# Reshaping a nanobody interface against a DUF3055 protein

The starting design was a nanobody with all three CDR loops resting on the strands and loops of its target, a DUF3055 domain-containing protein from Nosocomiicoccus.

Target sequence: MLKHYLYDDNETPNARYVGFAGDFGRYDLAIIQTSKFFGKSLVLNMQNNTFSIVGTDDLNEPGYIAHALQFSDDQADEVIEFLKDIISPGWFMDY

Starting nanobody: QVQLQESGGGLVQPGGSLRLSCSASGSTSNILLMGWYRQALGKQRELVANIAPPGMAYYIDSVKGRFTISRDNAKNMVYLQMNSLKPEDTAVYFCNAIKLLLDDDVSLDNYWGQGTQVTVSS

Co-folded model of the target and the binder:
Amino acid sequence: MLKHYLYDDNETPNARYVGFAGDFGRYDLAIIQTSKFFGKSLVLNMQNNTFSIVGTDDLNEPGYIAHALQFSDDQADEVIEFLKDIISPGWFMDY
Amino acid sequence: QVQLQESGGGLVQPGGSLRLSCSASGSTSNILLMGWYRQALGKQRELVANIAPPGMAYYIDSVKGRFTISRDNAKNMVYLQMNSLKPEDTAVYFCNAIKLLLDDDVSLDNYWGQGTQVTVSS
């Protein structure tokens, strides 16, 4: 019996590279969205190469962003404020 | 499966310059970030500079204004121009790439070169 691909499609992920400054430092993030996960984004801290897959529930979880992306609590608050505008449960790359 | 090859290291006097090169080959699609790390004897490996595909770069404070990272996306090359070199810049310099994998799960893999020695000595 031949094995058959369950999928084999061409997907180019949507990658956004964002730099901004706040009161507690400079932030350099890569934010990646793909049809392979729904309502979440992969967030890469470019300054230390840490990353996490982040949804709206994670943004409201105390301490999660600070721990996952290696920010101080004050830095994480600024990053969370930014991410709340761009992470949405209904976002799709290509439908 | 990304292969990284560094070149351009060497011995240089304080105040001198070196240009490091890194070529990426193999499965180079979806590389999100390339950069340079360094490891001095007895110390942990540290970031020096990163660059994203559009050209956005980040530098640690100790090298700002002296080092410039650049990339040639068509050739999958990344360069580190190091000017005004100081003895504290002496280290093994490693090229790094972060690749997005889109298999059953989404993940990021880190790839490293073997390193090139930079020695700044009077």

CDR1 lay against target P13, I32 and M46, while CDR2 gathered around target Y17. CDR3 reached target F37, L42 and F51, and binder Y37 and N50 hydrogen-bonded to target N49. Numbering runs sequentially along each chain, without an antibody scheme.

Every structure here was predicted, and every binding outcome was computed from those models rather than measured. Each variant was built on and compared with the best design so far, called the reference.

## 1. L32T/Y58D/V106T

With L32T/Y58D/V106T, predicted affinity worsened sharply. Binder L32 had touched target I32, Y58 target Q47, and V106 target K36 and F37. The variant could not be placed reliably, perhaps because all three replacements traded nonpolar surface for polar groups.

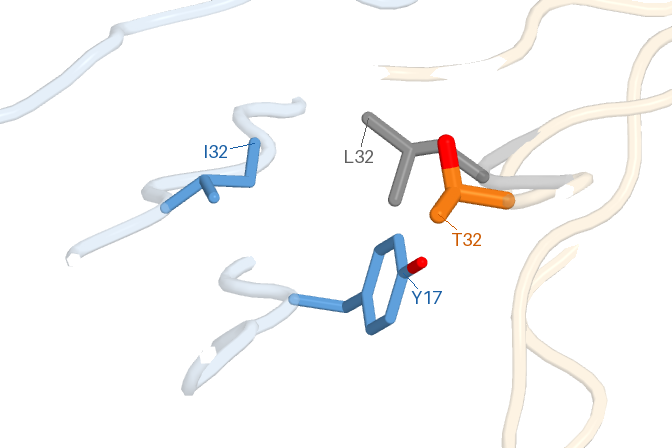
L32T overlaid on the reference pose near target Y17 and I32, with the old side chain gray, the new one orange and target residues blue. These views use one predicted model apiece and draw its polar contacts as dashes; some don't hold up in repeat predictions, and the text doesn't count them.

## 2. L102N/D103E/L108S

L102N/D103E/L108S on the binder sent predicted binding far below the reference. In CDR3, L102 had rested on target P13, T34 and K36, and L108 on target L42 and F51. No dependable pose emerged. Losing both leucines seemed a likelier cause than replacing D103, which had used backbone hydrogen bonds.

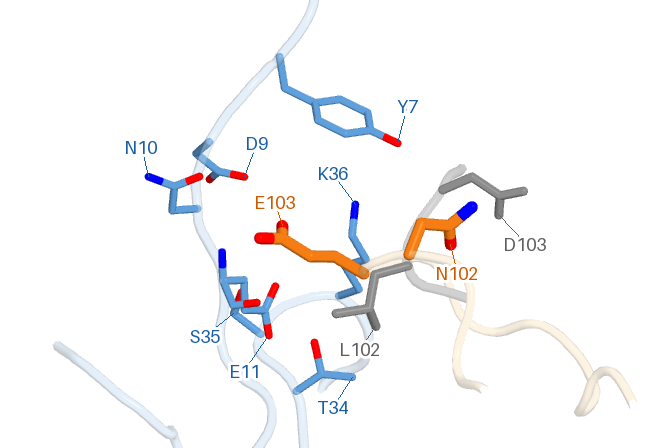
L102N/D103E overlaid on the reference pose near target Y7, T34 and K36.

## 3. N30R/L108F

Consider N30R/L108F, which hurt modelled binding badly. CDR1's N30 had touched target P13, and L108 had met target L42 and F51. Both replacements added bulk, but without a trustworthy pose, crowding remained a guess.

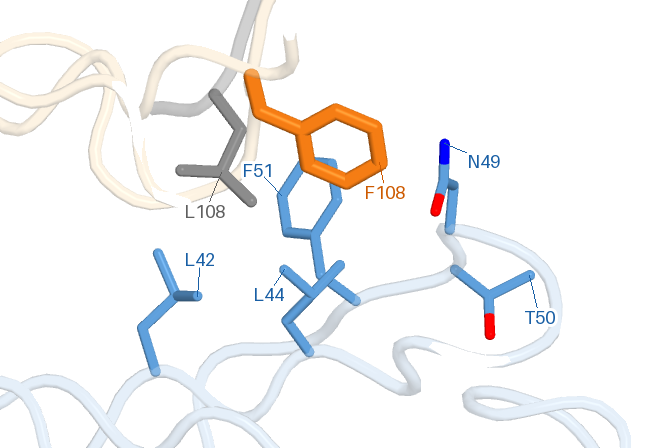
L108F overlaid on the reference pose near target L42, L44 and F51.

## 4. N30I/L33E/L108F

For predicted binding, N30I/L33E/L108F was strongly detrimental. Alongside changes at the same two positions, it put a charge where CDR1's L33 had covered target M46. Burying glutamate against methionine would probably be costly, although the variant's placement was uncertain.

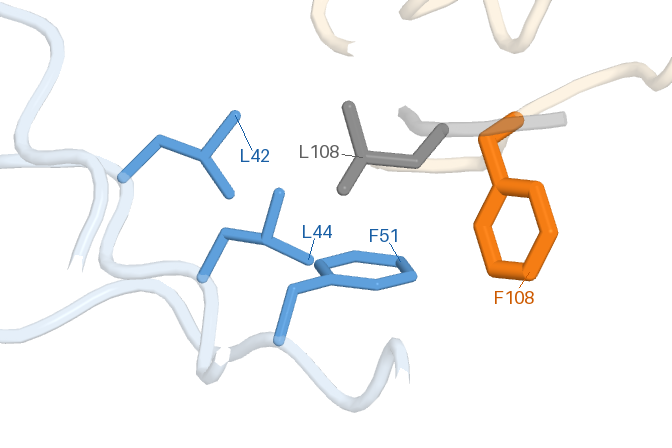
L108F beside target L42, L44 and F51.

## 5. L33Q/P53W/L102S

With L33Q/P53W/L102S, computed affinity fell steeply. The leucines facing target M46 and P13 became polar, while CDR2's P53, previously against target Y17, became bulky tryptophan. No clear pose remained, and either lost hydrophobic contact or altered loop shape could explain that.

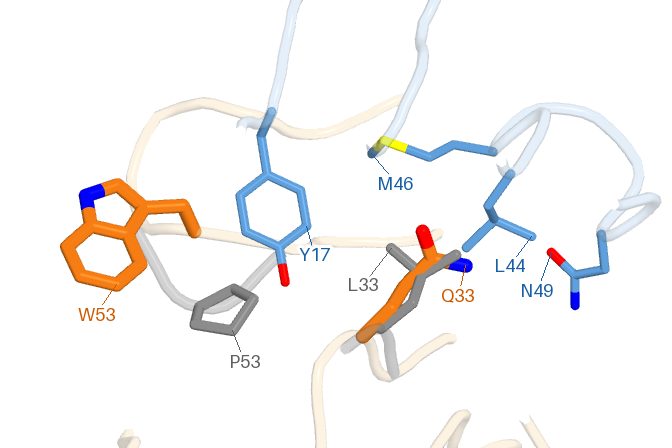
L33Q/P53W overlaid on the reference pose near target Y17, L44 and M46.

## 6. P54V/L100V/D103L

P54V/L100V/D103L left expected binding far below the reference. Binder P54 had leaned on target Y17, L100 had met target P13, and D103 had made backbone hydrogen bonds to target Y7 and K36. The variant found no convincing pose despite its nonpolar replacements, suggesting that loop geometry mattered too.

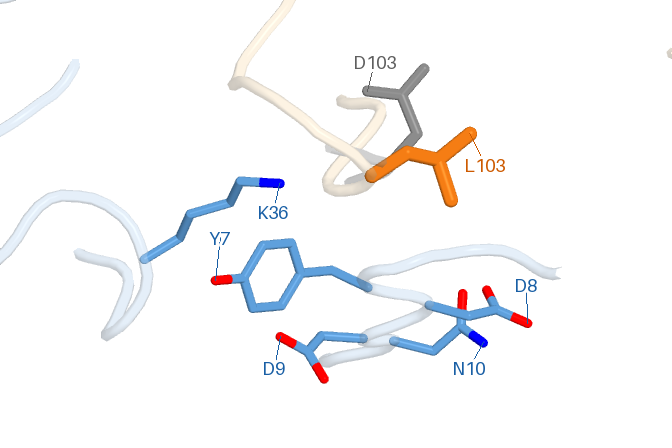
D103L beside target Y7, D9 and K36.

## 7. L102G/L108M

Take L102G/L108M, which hurt predicted binding. Glycine removed the side chain that had met target P13, T34 and K36, while methionine offered a floppier partner for target L42 and F51. The pose was unresolved, possibly because CDR3 had loosened.

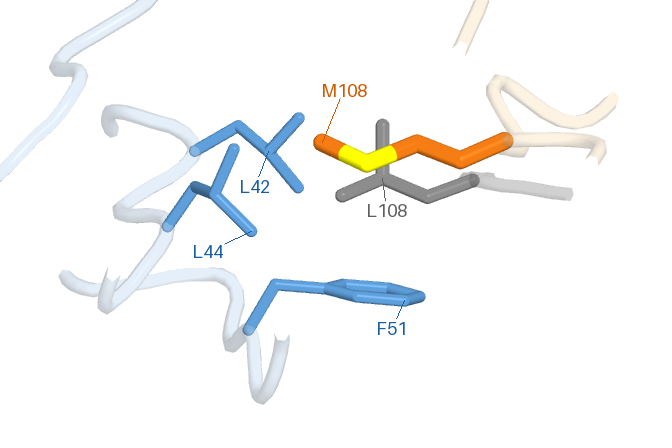
L108M beside target L42, L44 and F51.

## 8. L32F/N50S

For modelled binding, L32F/N50S was very damaging. Binder L32 had fitted against target I32, and CDR2's N50 had hydrogen-bonded to target N49 and the M46 backbone. Phenylalanine may have been too large or serine too short, but there was no reliable pose to check.

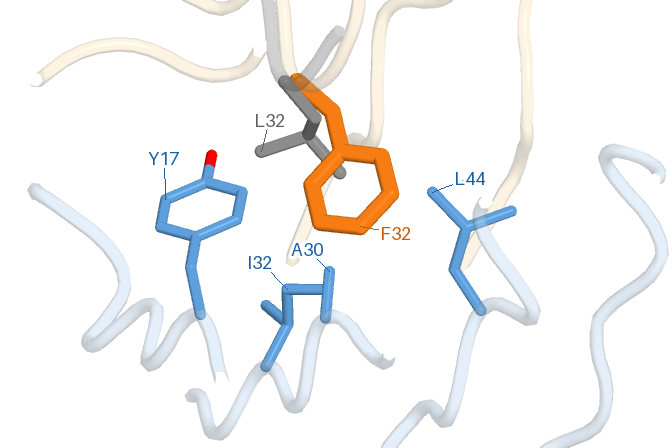
L32F overlaid on the reference pose near target Y17, I32 and L44.

## 9. N50L/P53K/N96Q

With N50L/P53K/N96Q, predicted affinity dropped heavily. Leucine could not supply binder N50's side-chain hydrogen bonds, and lysine replaced the proline ring against target Y17. Those changes seemed likelier to explain the unsettled pose than replacing binder N96, which had only grazed target N49.

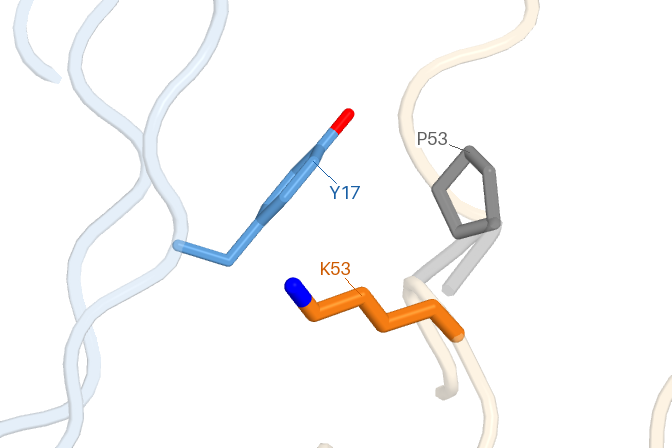
P53K beside target Y17.

## 10. N30L/P54L/L108F

N30L/P54L/L108F on the binder took computed binding far below the reference, still the starting design. The original residues had met target P13, Y17 and the L42/F51 pair, respectively. No firm pose emerged. L108F had again accompanied a large loss, though never on its own.

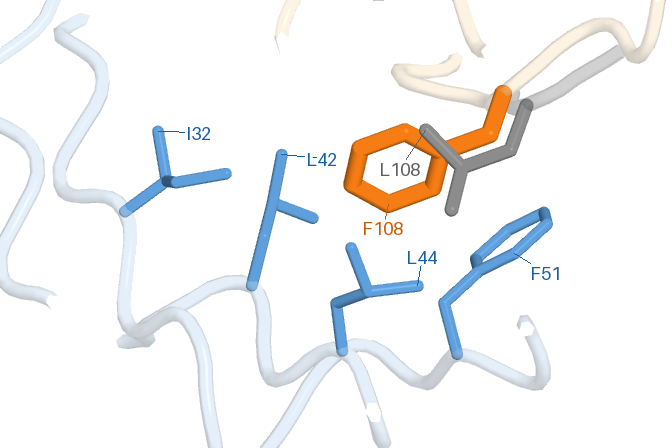
L108F beside target I32, L42, L44 and F51.

## 11. V106I/L108V/N110Q

Consider V106I/L108V/N110Q, which helped predicted binding and became the reference. Binder V106 had touched target K36 and F37, whereas I106 reached target I32, F37, K40, L42 and I53. The smaller V108 kept target L42 and F51, and Q110, like N110, only brushed target N49.

Elsewhere, binder L33, L100 and L102 gained contacts with target L44, I32 and F37, respectively. Isoleucine's extra carbon plausibly filled a hydrophobic hollow, though its contribution was not isolated.

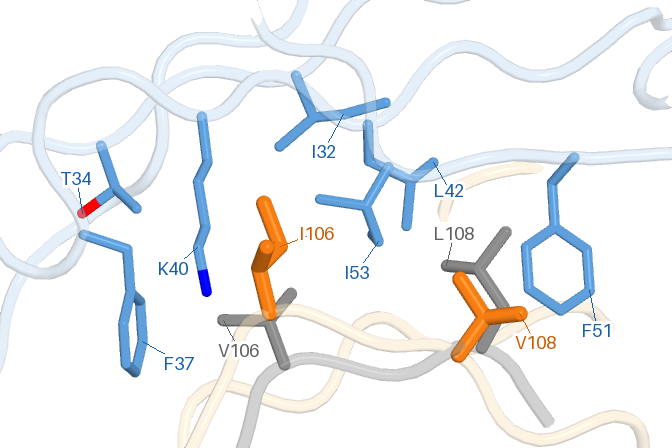
V106I/L108V among target I32, F37, L42, F51 and I53.

## 12. T28I/Y58N

For expected binding, T28I/Y58N was beneficial, and both replacements were carried forward. Binder position 28 made no steady contact before or after. In CDR2, N58 kept tyrosine's contact with target Q47 and added target D28.

Binder L47 shifted from target Q47 to N48 and N49, and binder N96 lost a hydrogen bond to target N49. Binder K64 also no longer sat near target R26, which may have eased repulsion between positive charges.

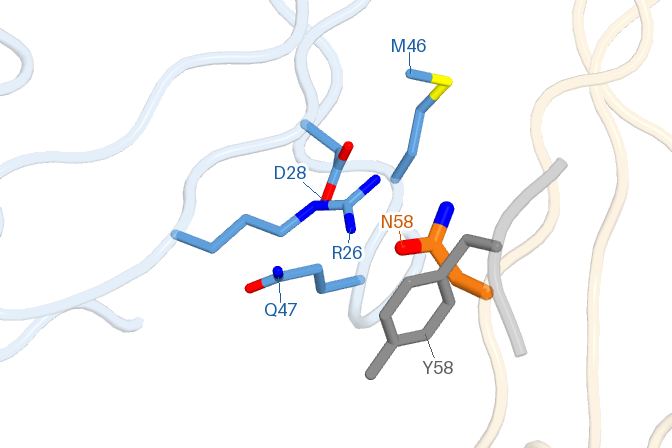
Y58N beside target R26, D28, M46 and Q47.

## 13. L33F/M56Y/N58M

With L33F/M56Y/N58M, predicted affinity worsened, so the reference stayed. Binder F33 kept target L44 and M46 and added Y17 and A30. Y56 met target Y17 as methionine had, and M58 added target M46 to D28 and Q47. However, binder L32 lost its backbone hydrogen bond to target Y17. The extra bulk may have displaced CDR1, costing more than the new contacts returned.

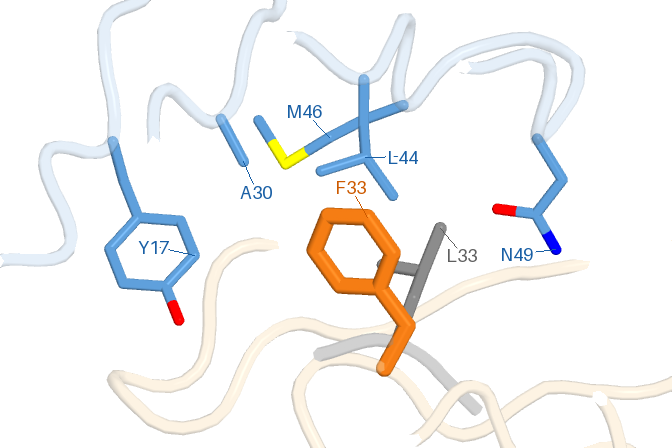
L33F among target Y17, A30, L44 and M46.

## 14. N30L/N58I/I98V

N30L/N58I/I98V raised modelled binding above the reference, and all three were kept. Binder L30 settled onto target P13, which N30 had only skimmed in the reference. I58 retained target D28 and exchanged Q47 for M46, while CDR3's position 98 moved from target N49 to L44.

Binder N96 and Q110 gained hydrogen bonds to target N49 as binder L47 left target N48 and N49. The gain may have come from better pairing of nonpolar with nonpolar and amide with amide.

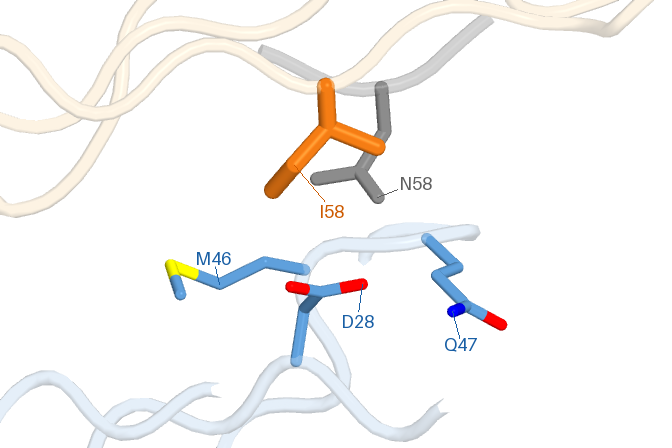
N58I beside target D28, M46 and Q47.

## 15. L30W/L32N/A52G

Take L30W/L32N/A52G, which hurt computed binding severely. Binder L30 had covered target P13, L32 target I32 and L44, and A52 target Y17. The variant had no credible pose. Added bulk, a polar group on a hydrophobic patch and a missing methyl could each have contributed.

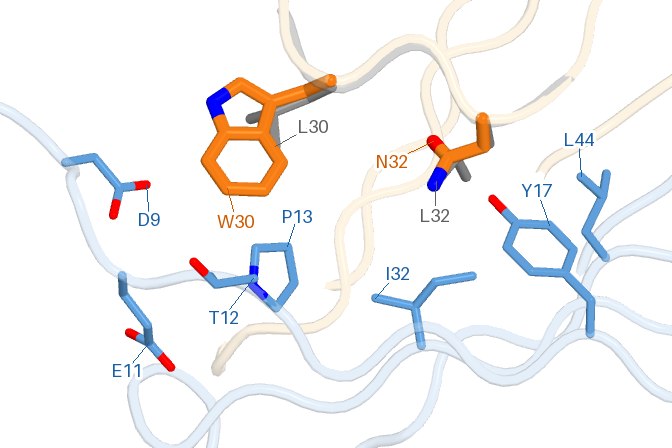
L30W/L32N overlaid on the reference pose near target P13, Y17, I32 and L44.

## 16. L33S/P54E/I106V

For predicted binding, L33S/P54E/I106V was highly detrimental. It removed the leucine against target L44 and M46, put a charge where proline had met target Y17, and shortened the side chain reaching target I53. The pose was uncertain, plausibly because all three loops had given up nonpolar surface.

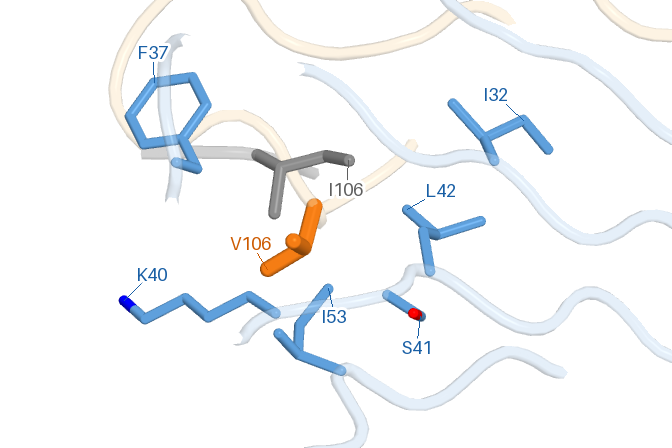
I106V overlaid on the reference pose near target I32, F37, L42 and I53.

## What this target wants from a binder

The best design was variant 14, carrying T28I/N30L/Y58I/I98V/V106I/L108V/N110Q. Its predicted binding was far better than the start's, with moderate confidence in the modelled interface.

Final nanobody: QVQLQESGGGLVQPGGSLRLSCSASGSISLILLMGWYRQALGKQRELVANIAPPGMAIYIDSVKGRFTISRDNAKNMVYLQMNSLKPEDTAVYFCNAVKLLLDDDISVDQYWGQGTQVTVSS

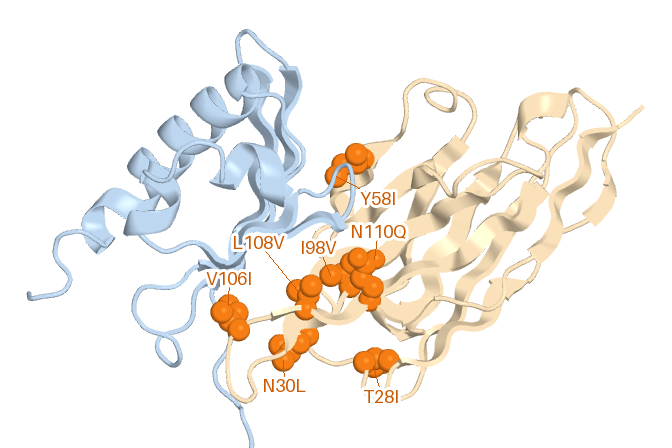
The final complex, with the target pale blue, the binder pale orange and side chains that differ from the start as orange spheres.

The predictions favored closely fitted aliphatic side chains over the target's hydrophobic surface. Binder leucines 30, 32, 33, 100 and 102 together covered target P13, I32, F37, L44 and M46, helped by I58 and V98. Binder I106 and V108 extended that coverage to target L42, F51 and I53, while compact A52, P53 and P54 sat against target Y17.

They also favored polar partners for target N49, supplied by binder Y37, N50, N96 and Q110. The best model kept binder L32's backbone hydrogen bond to target Y17 and paired binder D105 with target K40 in a salt bridge.

The predictions disfavored variants with polar replacements at binder 32, 33 or 102, aromatic ones at 32, 33 or 108, or the loss of N50 or either CDR2 proline. Because replacements always came in groups, these are patterns across variants, and no single position's effect was isolated.